Researcher: The target is the PpiC domain of the foldase PrsA 1 from Lactiplantibacillus plantarum.

Target sequence: EPKVTVQHILVAKSATADKVLDALKKDSSQANFTKLAKKYSTDTTTKNDGGKLSAFDNTNTSYSSKFLTAAFKLKNGEYTTSAVKTSNGYEIIRMIK

Starting nanobody, numbered sequentially: QVQLQESGGGLVQAGGSLRLSCAASGNVFSIISMGWYRQAPGKEREFVAGINSGYTNYADSVKGRFTISRDNAKNTVYLQMNSLKPEDTAVYYCAASVRGSDEIYWGQGTQVTVSS

Modeller: All structures and binding effects here are predicted by computation, not measured in a laboratory.

Researcher: The binder's R99, in CDR3, hydrogen-bonds to the target's S87 backbone and to N88, which it also rests against. Would R99Y be expected to raise or lower binding?

Modeller: Lower it, most likely. Tyrosine lies against S87 and N88 but loses the hydrogen bonds. Arginine's flexible reach and donor groups probably suit this polar loop better.

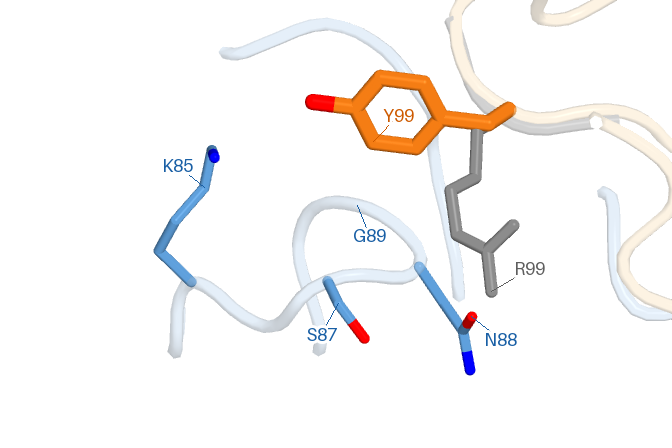
R99Y near target S87 and N88, with the old side chain gray, the new one orange and target residues blue. The close-ups each come from a single predicted structure, whose polar contacts are dashed; a bond that most other predictions lack is treated as absent in the text.

Researcher: D102, also in CDR3, hydrogen-bonds to the target's A12 backbone and T16 and packs against A12 and T42. How does D102L compare with the incumbent, still the starting design?

Modeller: It is predicted to bind far worse, with no reliable placement on the target. Leucine is similar in size but cannot accept hydrogen bonds, which may be what this site requires.

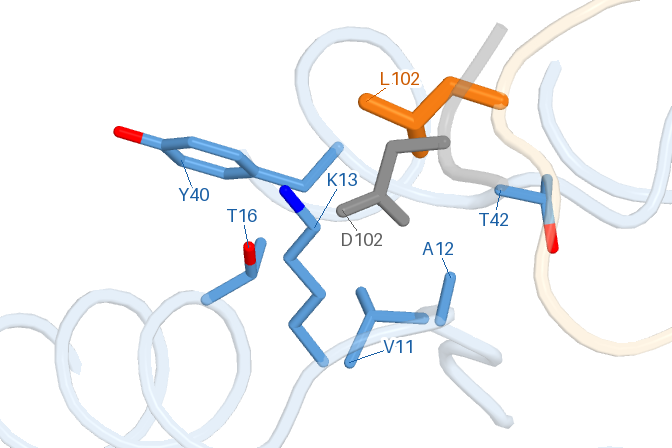
D102L near target A12, T16 and T42.

Researcher: S33 in CDR1 hydrogen-bonds to the backbone and side chain of target T44. Y55 in CDR2 hydrogen-bonds to target D43 and contacts T45, T46, L53 and Y63. Does S33F+Y55F at least match the incumbent?

Modeller: No, its predicted binding falls far short, and the pose is uncertain. Both edits remove a hydroxyl, and S33F adds considerable bulk beside T44, but their effects cannot be separated.

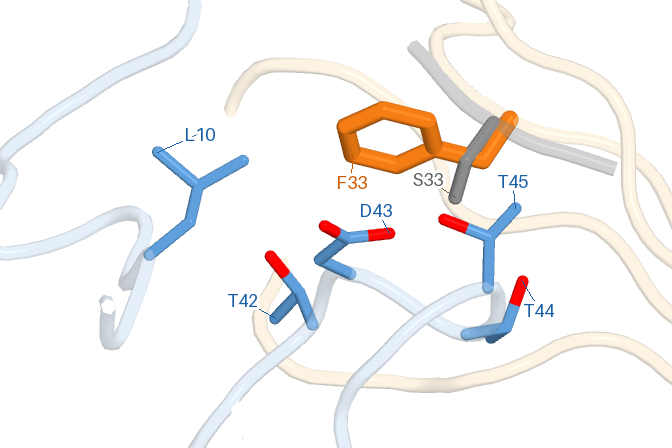
S33F near target T42, D43 and T44.

Researcher: S53 in CDR2 only grazes target S62. Where does S53T stand?

Modeller: Level with the incumbent in predicted binding, so the edit is not kept. Threonine makes no persistent target contact, and this peripheral position seems indifferent to an extra methyl group.

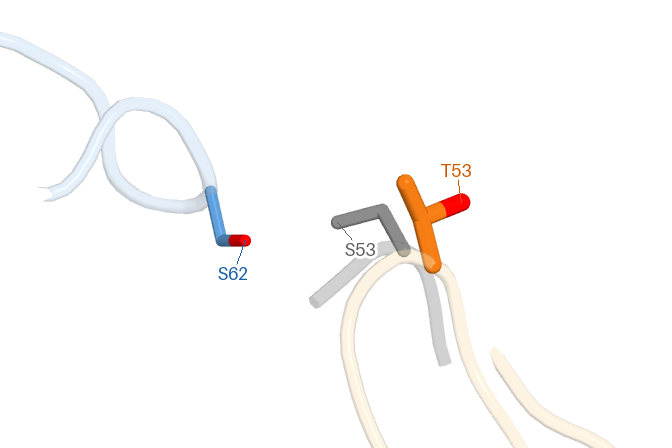
S53T near target S62.

Researcher: I32 in CDR1 packs against target L10 and N88. Would I32E bind less well?

Modeller: Yes, far less well in the prediction, which finds no convincing pose. Glutamate probably replaces a hydrophobic contact with a charge that is costly to bury against leucine.

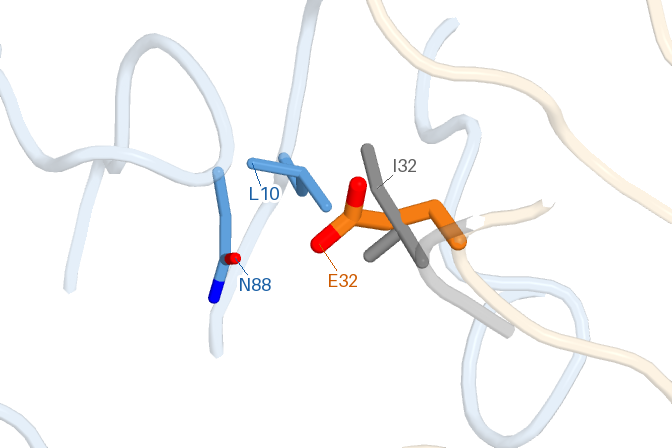
I32E near target L10 and N88.

Researcher: S97 in CDR3 sits against target T42 and hydrogen-bonds to its backbone. Should S97N raise or lower binding?

Modeller: Lower it, most likely. Asparagine keeps those contacts and adds a hydrogen bond to the T42 side chain, but the binder's I104 loses its packing there. The larger residue may crowd its neighbour, outweighing the added bond.

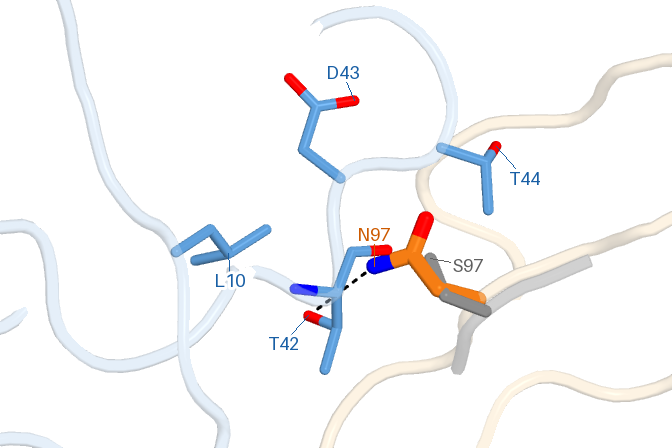
S97N near target T42, D43 and T44.

Researcher: Back to R99 and its hydrogen bonds with the target's S87 and N88. How does R99F compare?

Modeller: Its predicted binding is far worse, and its placement is unresolved. Both aromatic replacements do worse than arginine, and the one with no polar group fares worst, suggesting that this loop favors hydrogen-bonding partners.

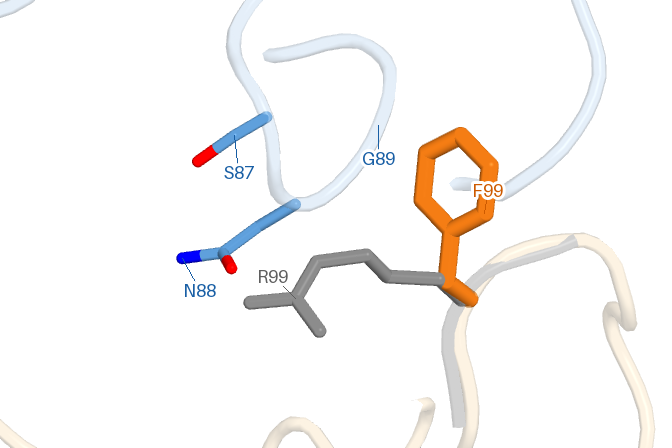
R99F near target S87, N88 and G89.

Researcher: D102 bonds to target A12 and T16, while nearby I104 packs on target T42 and T44. Is D102N+I104L at least as good as the incumbent?

Modeller: No, it is predicted to fall short, without a dependable pose. Both edits are conservative, yet one removes a charge and the other moves a branch point. Either could be responsible.

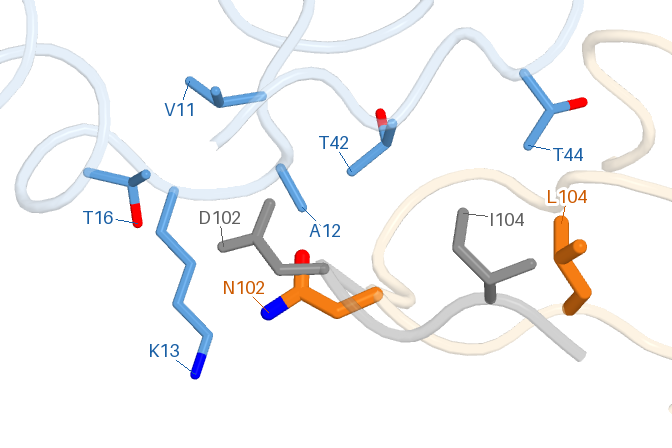
D102N+I104L near target A12, T16, T42 and T44.

Researcher: I32 rests on target L10 and N88, and G50 in CDR2 just brushes target T45. Where does I32K+G50T stand?

Modeller: Far behind in predicted binding, with no settled pose. A charge beside L10 may be unwelcome, as with glutamate, but threonine could also crowd the space that glycine leaves.

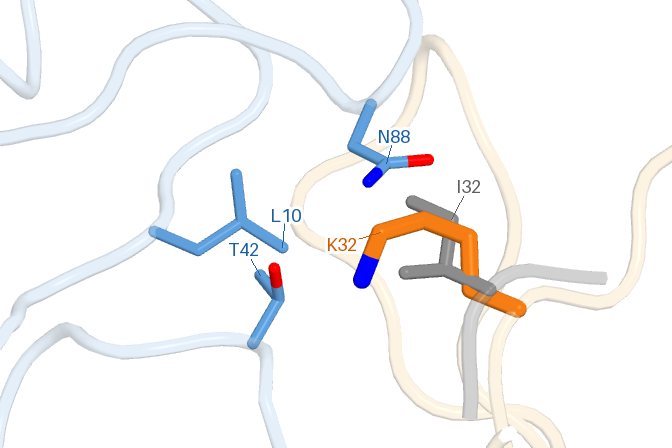
I32K near target L10, T42 and N88.

Researcher: I51 in CDR2 hydrogen-bonds to target T45 through its own backbone. Would I51Q bind less well?

Modeller: No, it is predicted to bind better, and it becomes the incumbent. Glutamine keeps the backbone bond, while the binder's N52 gains packing against D43 and T45 and a backbone hydrogen bond to T45. The benefit seems indirect, perhaps from a small shift in CDR2.

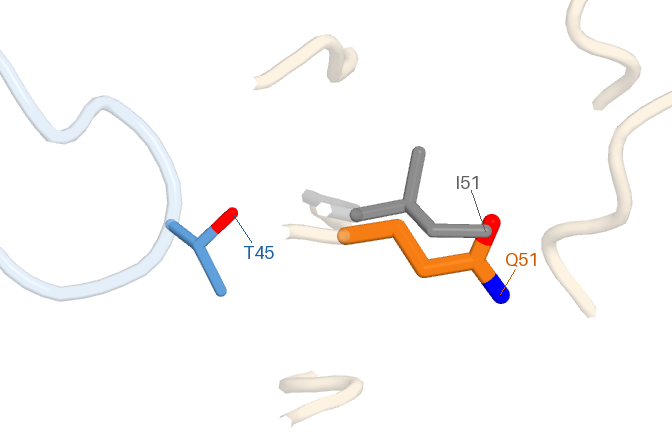
I51Q near target T45.

Researcher: In this incumbent, D102 still touches target A12 and bonds to its backbone and to T16. Would D102P raise or lower binding?

Modeller: Lower it sharply, most likely, and no clear pose emerges. Proline lacks the carboxylate and restricts the backbone, so it could both remove the bonds and distort CDR3.

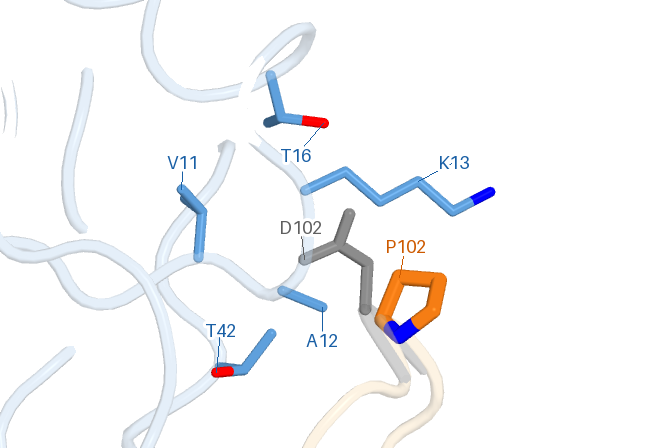
D102P near target A12, K13 and T16.

Researcher: G54 in CDR2 lightly contacts target S62 and Y63. How does G54D compare?

Modeller: It is predicted to bind far worse, with an uncertain position on the target. Such slight contacts explain little. The loop may need glycine's backbone freedom or lack room for aspartate.

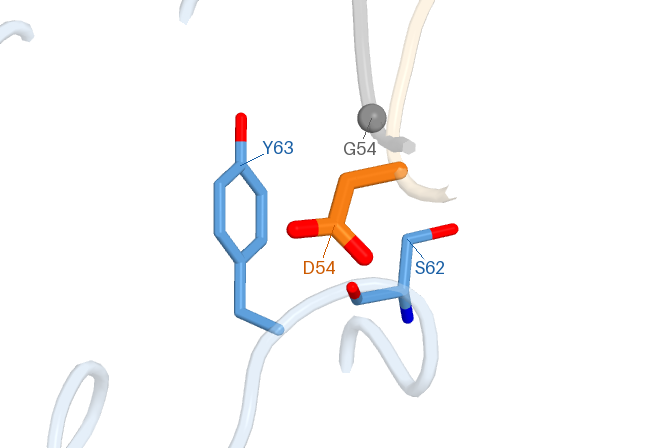
G54D near target S62 and Y63.

Researcher: G35 in CDR1 only skims target T44. Does G35D at least match the incumbent?

Modeller: No, its predicted binding falls far short. Aspartate packs against and hydrogen-bonds to T44 and T45, but the binder loses S33's bond to the T44 backbone, Q51's bond to T45 and N52's packing on D43. Fitting a carboxylate here probably displaces the surrounding contacts.

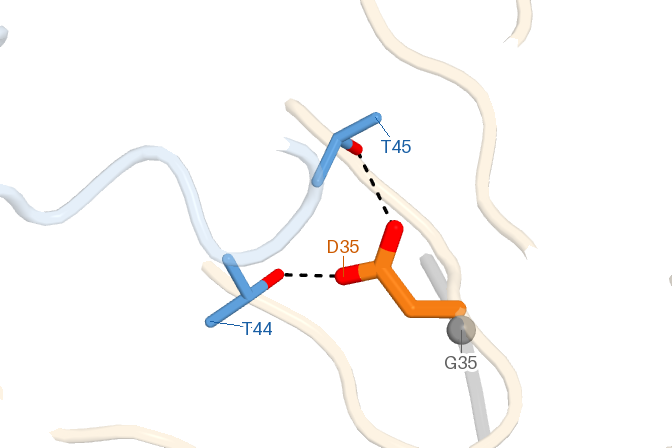
G35D near target T44 and T45.

Researcher: A95 in CDR3 has marginal contact with target T44, and D102 bonds to target A12 and T16. Where does A95T+D102Y stand?

Modeller: Far behind, by prediction, and with no trustworthy pose. Losing aspartate is a plausible cause, since every design that replaces it does worse, though threonine might also crowd T44.

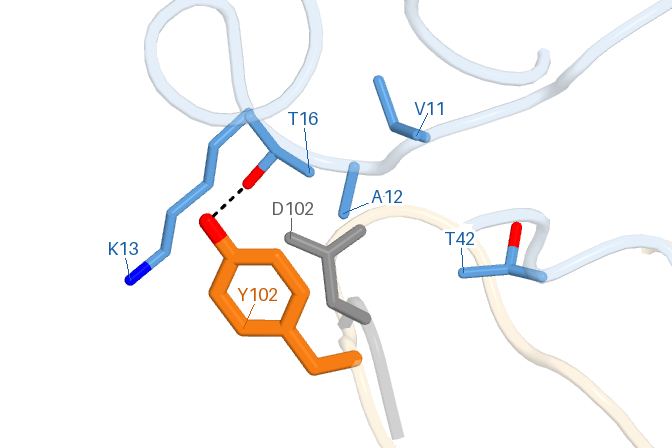
D102Y near target A12, T16 and T42.

Researcher: N52 in CDR2 hydrogen-bonds to target D43, bonds to T45 through its own backbone, and packs against both. Would N52V bind less well?

Modeller: Yes, predicted binding is much weaker. Valine retains only the packing on T45. The binder also loses hydrogen bonds from Y37 to target N48, Q51 to T45 and S53 to the S62 backbone. Leaving acidic D43 without this polar partner probably unsettles the wider interface.

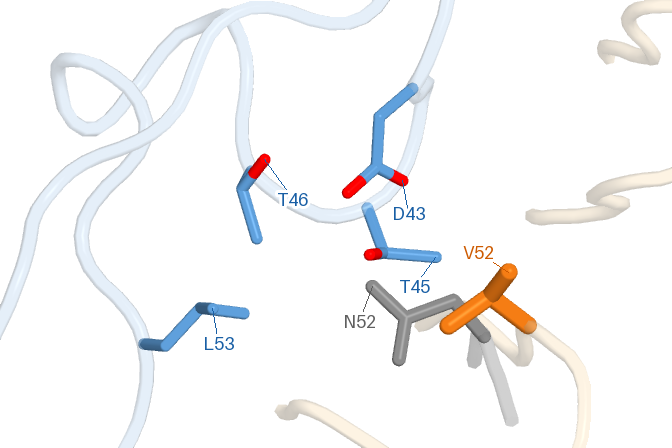
N52V near target D43 and T45.

Researcher: G50 makes only that faint contact with target T45. Would G50Y raise or lower binding?

Modeller: Lower it greatly, most likely, and the complex has no well-defined arrangement. Together with the design containing G50T, this suggests that there is little room for a side chain facing T45.

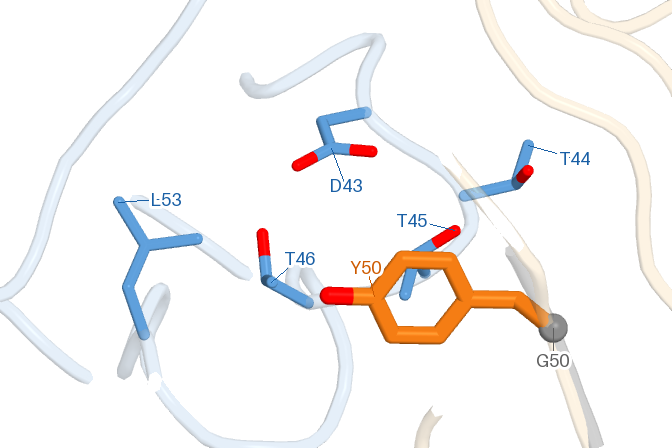
G50Y laid onto the earlier design's pose, near target D43, T44 and T45.

Researcher: S33 hydrogen-bonds to target T44, and N57 in CDR2 to the target's T45 backbone. How does S33R+N57P compare?

Modeller: It is predicted to bind far worse and cannot be placed with confidence. Arginine may be too large beside T44, while proline removes a hydrogen-bonding side chain and could bend the backbone. Neither can be singled out.

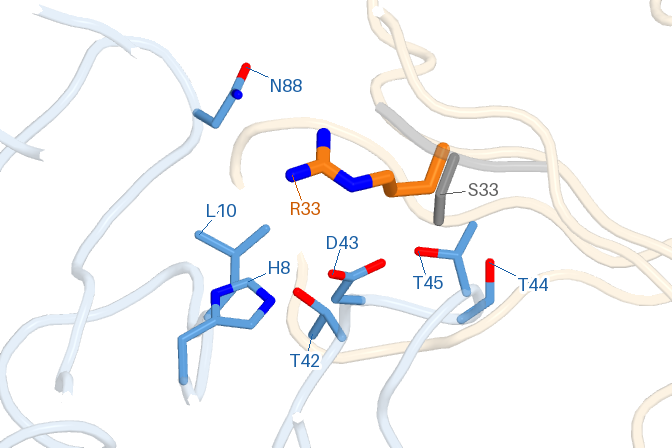
S33R near target T42, D43 and T44.

Researcher: Y55 now packs against target T45, T46, L53 and S54, without its earlier bond to D43. Is Y55R at least as good as the incumbent?

Modeller: Yes, it is predicted to surpass it, and it becomes the incumbent. Arginine switches to target S62 and Y63, packing against and hydrogen-bonding to both, including the S62 backbone. The binder's S53 gains a bond to N88, although Y37's bond to N48 and the Q51 and N52 backbone bonds to T45 disappear. Reaching these new polar partners apparently outweighs the losses.

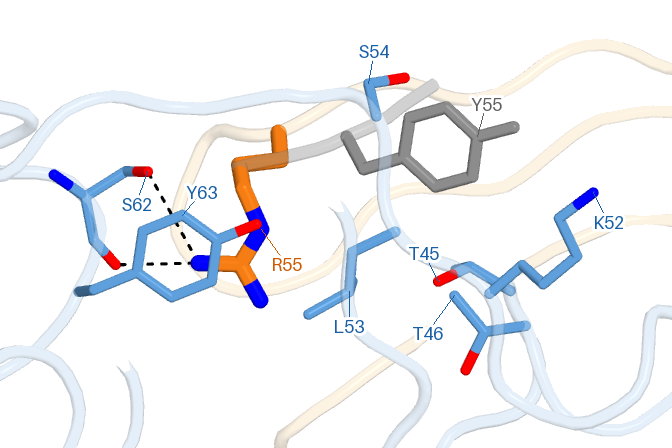
Y55R near target T45, L53, S62 and Y63.

Researcher: G35 still only skims target T44, and N52 packs against and hydrogen-bonds to target D43. Where does G35A+N52R stand?

Modeller: Ahead in predicted binding, so both edits are kept. Alanine packs on T44, and arginine keeps the packing on D43 while forming salt bridges with D43 and E91. The binder's S53 loses its bond to N88. A methyl group seems to fit where aspartate was disruptive, and a positive charge suits the acidic patch, but neither edit is tested alone.

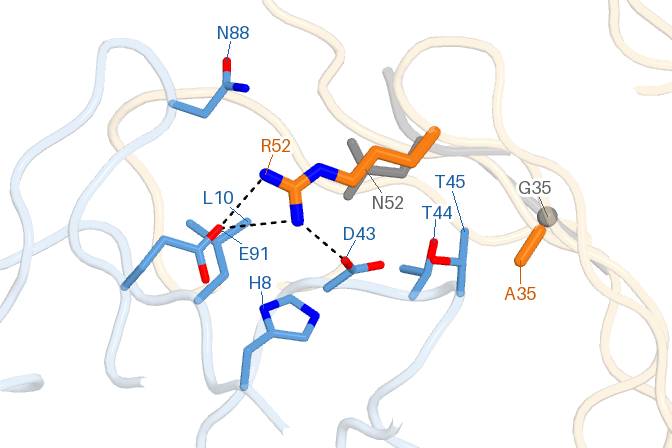
G35A+N52R near target D43, T44 and E91.

Researcher: Which design is best overall?

Modeller: The one carrying G35A+I51Q+N52R+Y55R. It is predicted to bind far better than the starting nanobody, with a confidently modelled interface.

Final sequence: QVQLQESGGGLVQAGGSLRLSCAASGNVFSIISMAWYRQAPGKEREFVAGQRSGRTNYADSVKGRFTISRDNAKNTVYLQMNSLKPEDTAVYYCAASVRGSDEIYWGQGTQVTVSS

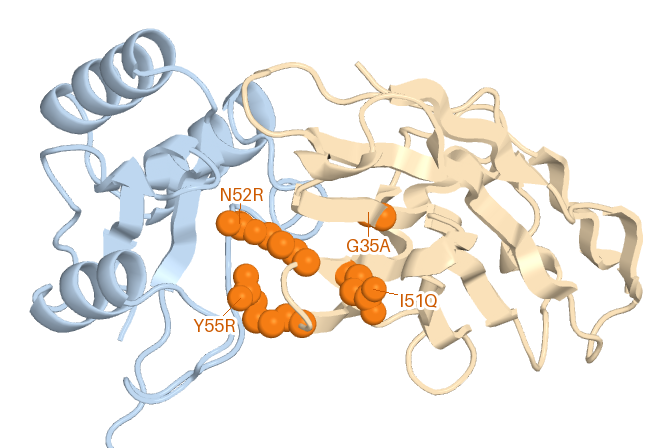
The final complex, with the target pale blue, the binder pale orange and side chains that differ from the start as orange spheres.

Researcher: What does this target want from a binder?

Modeller: The predictions favor a close fit around the target's T42 to T45 loop. Small binder residues line it: serines at 33 and 97 for hydrogen bonds, alanines at 35 and 95 against T44, and glycine at 50. The binder's N57, I104 and framework residues Y37 and F47 add contacts along this loop and out to target K47 and N48.

Around that centre, they favor arginine at binder position 52 for the acidic D43 and E91, at 55 for S62 and Y63, and at 99 for S87 and N88. They also favor aspartate at 102 for the A12 backbone and T16, hydrophobic isoleucine at 32 against L10, and glutamine at 51, apparently for its effect on neighbouring residues.

They disfavor charge at 32, aspartate at 35 or 54, valine at 52, aromatics at 99 and replacing D102. Bulk at 50 or 97 also looks costly, as it may be at 33, though that position only changes in paired edits. In these predictions, a new hydrogen bond can be a poor trade when making room for it disturbs the fit around the threonine-rich loop.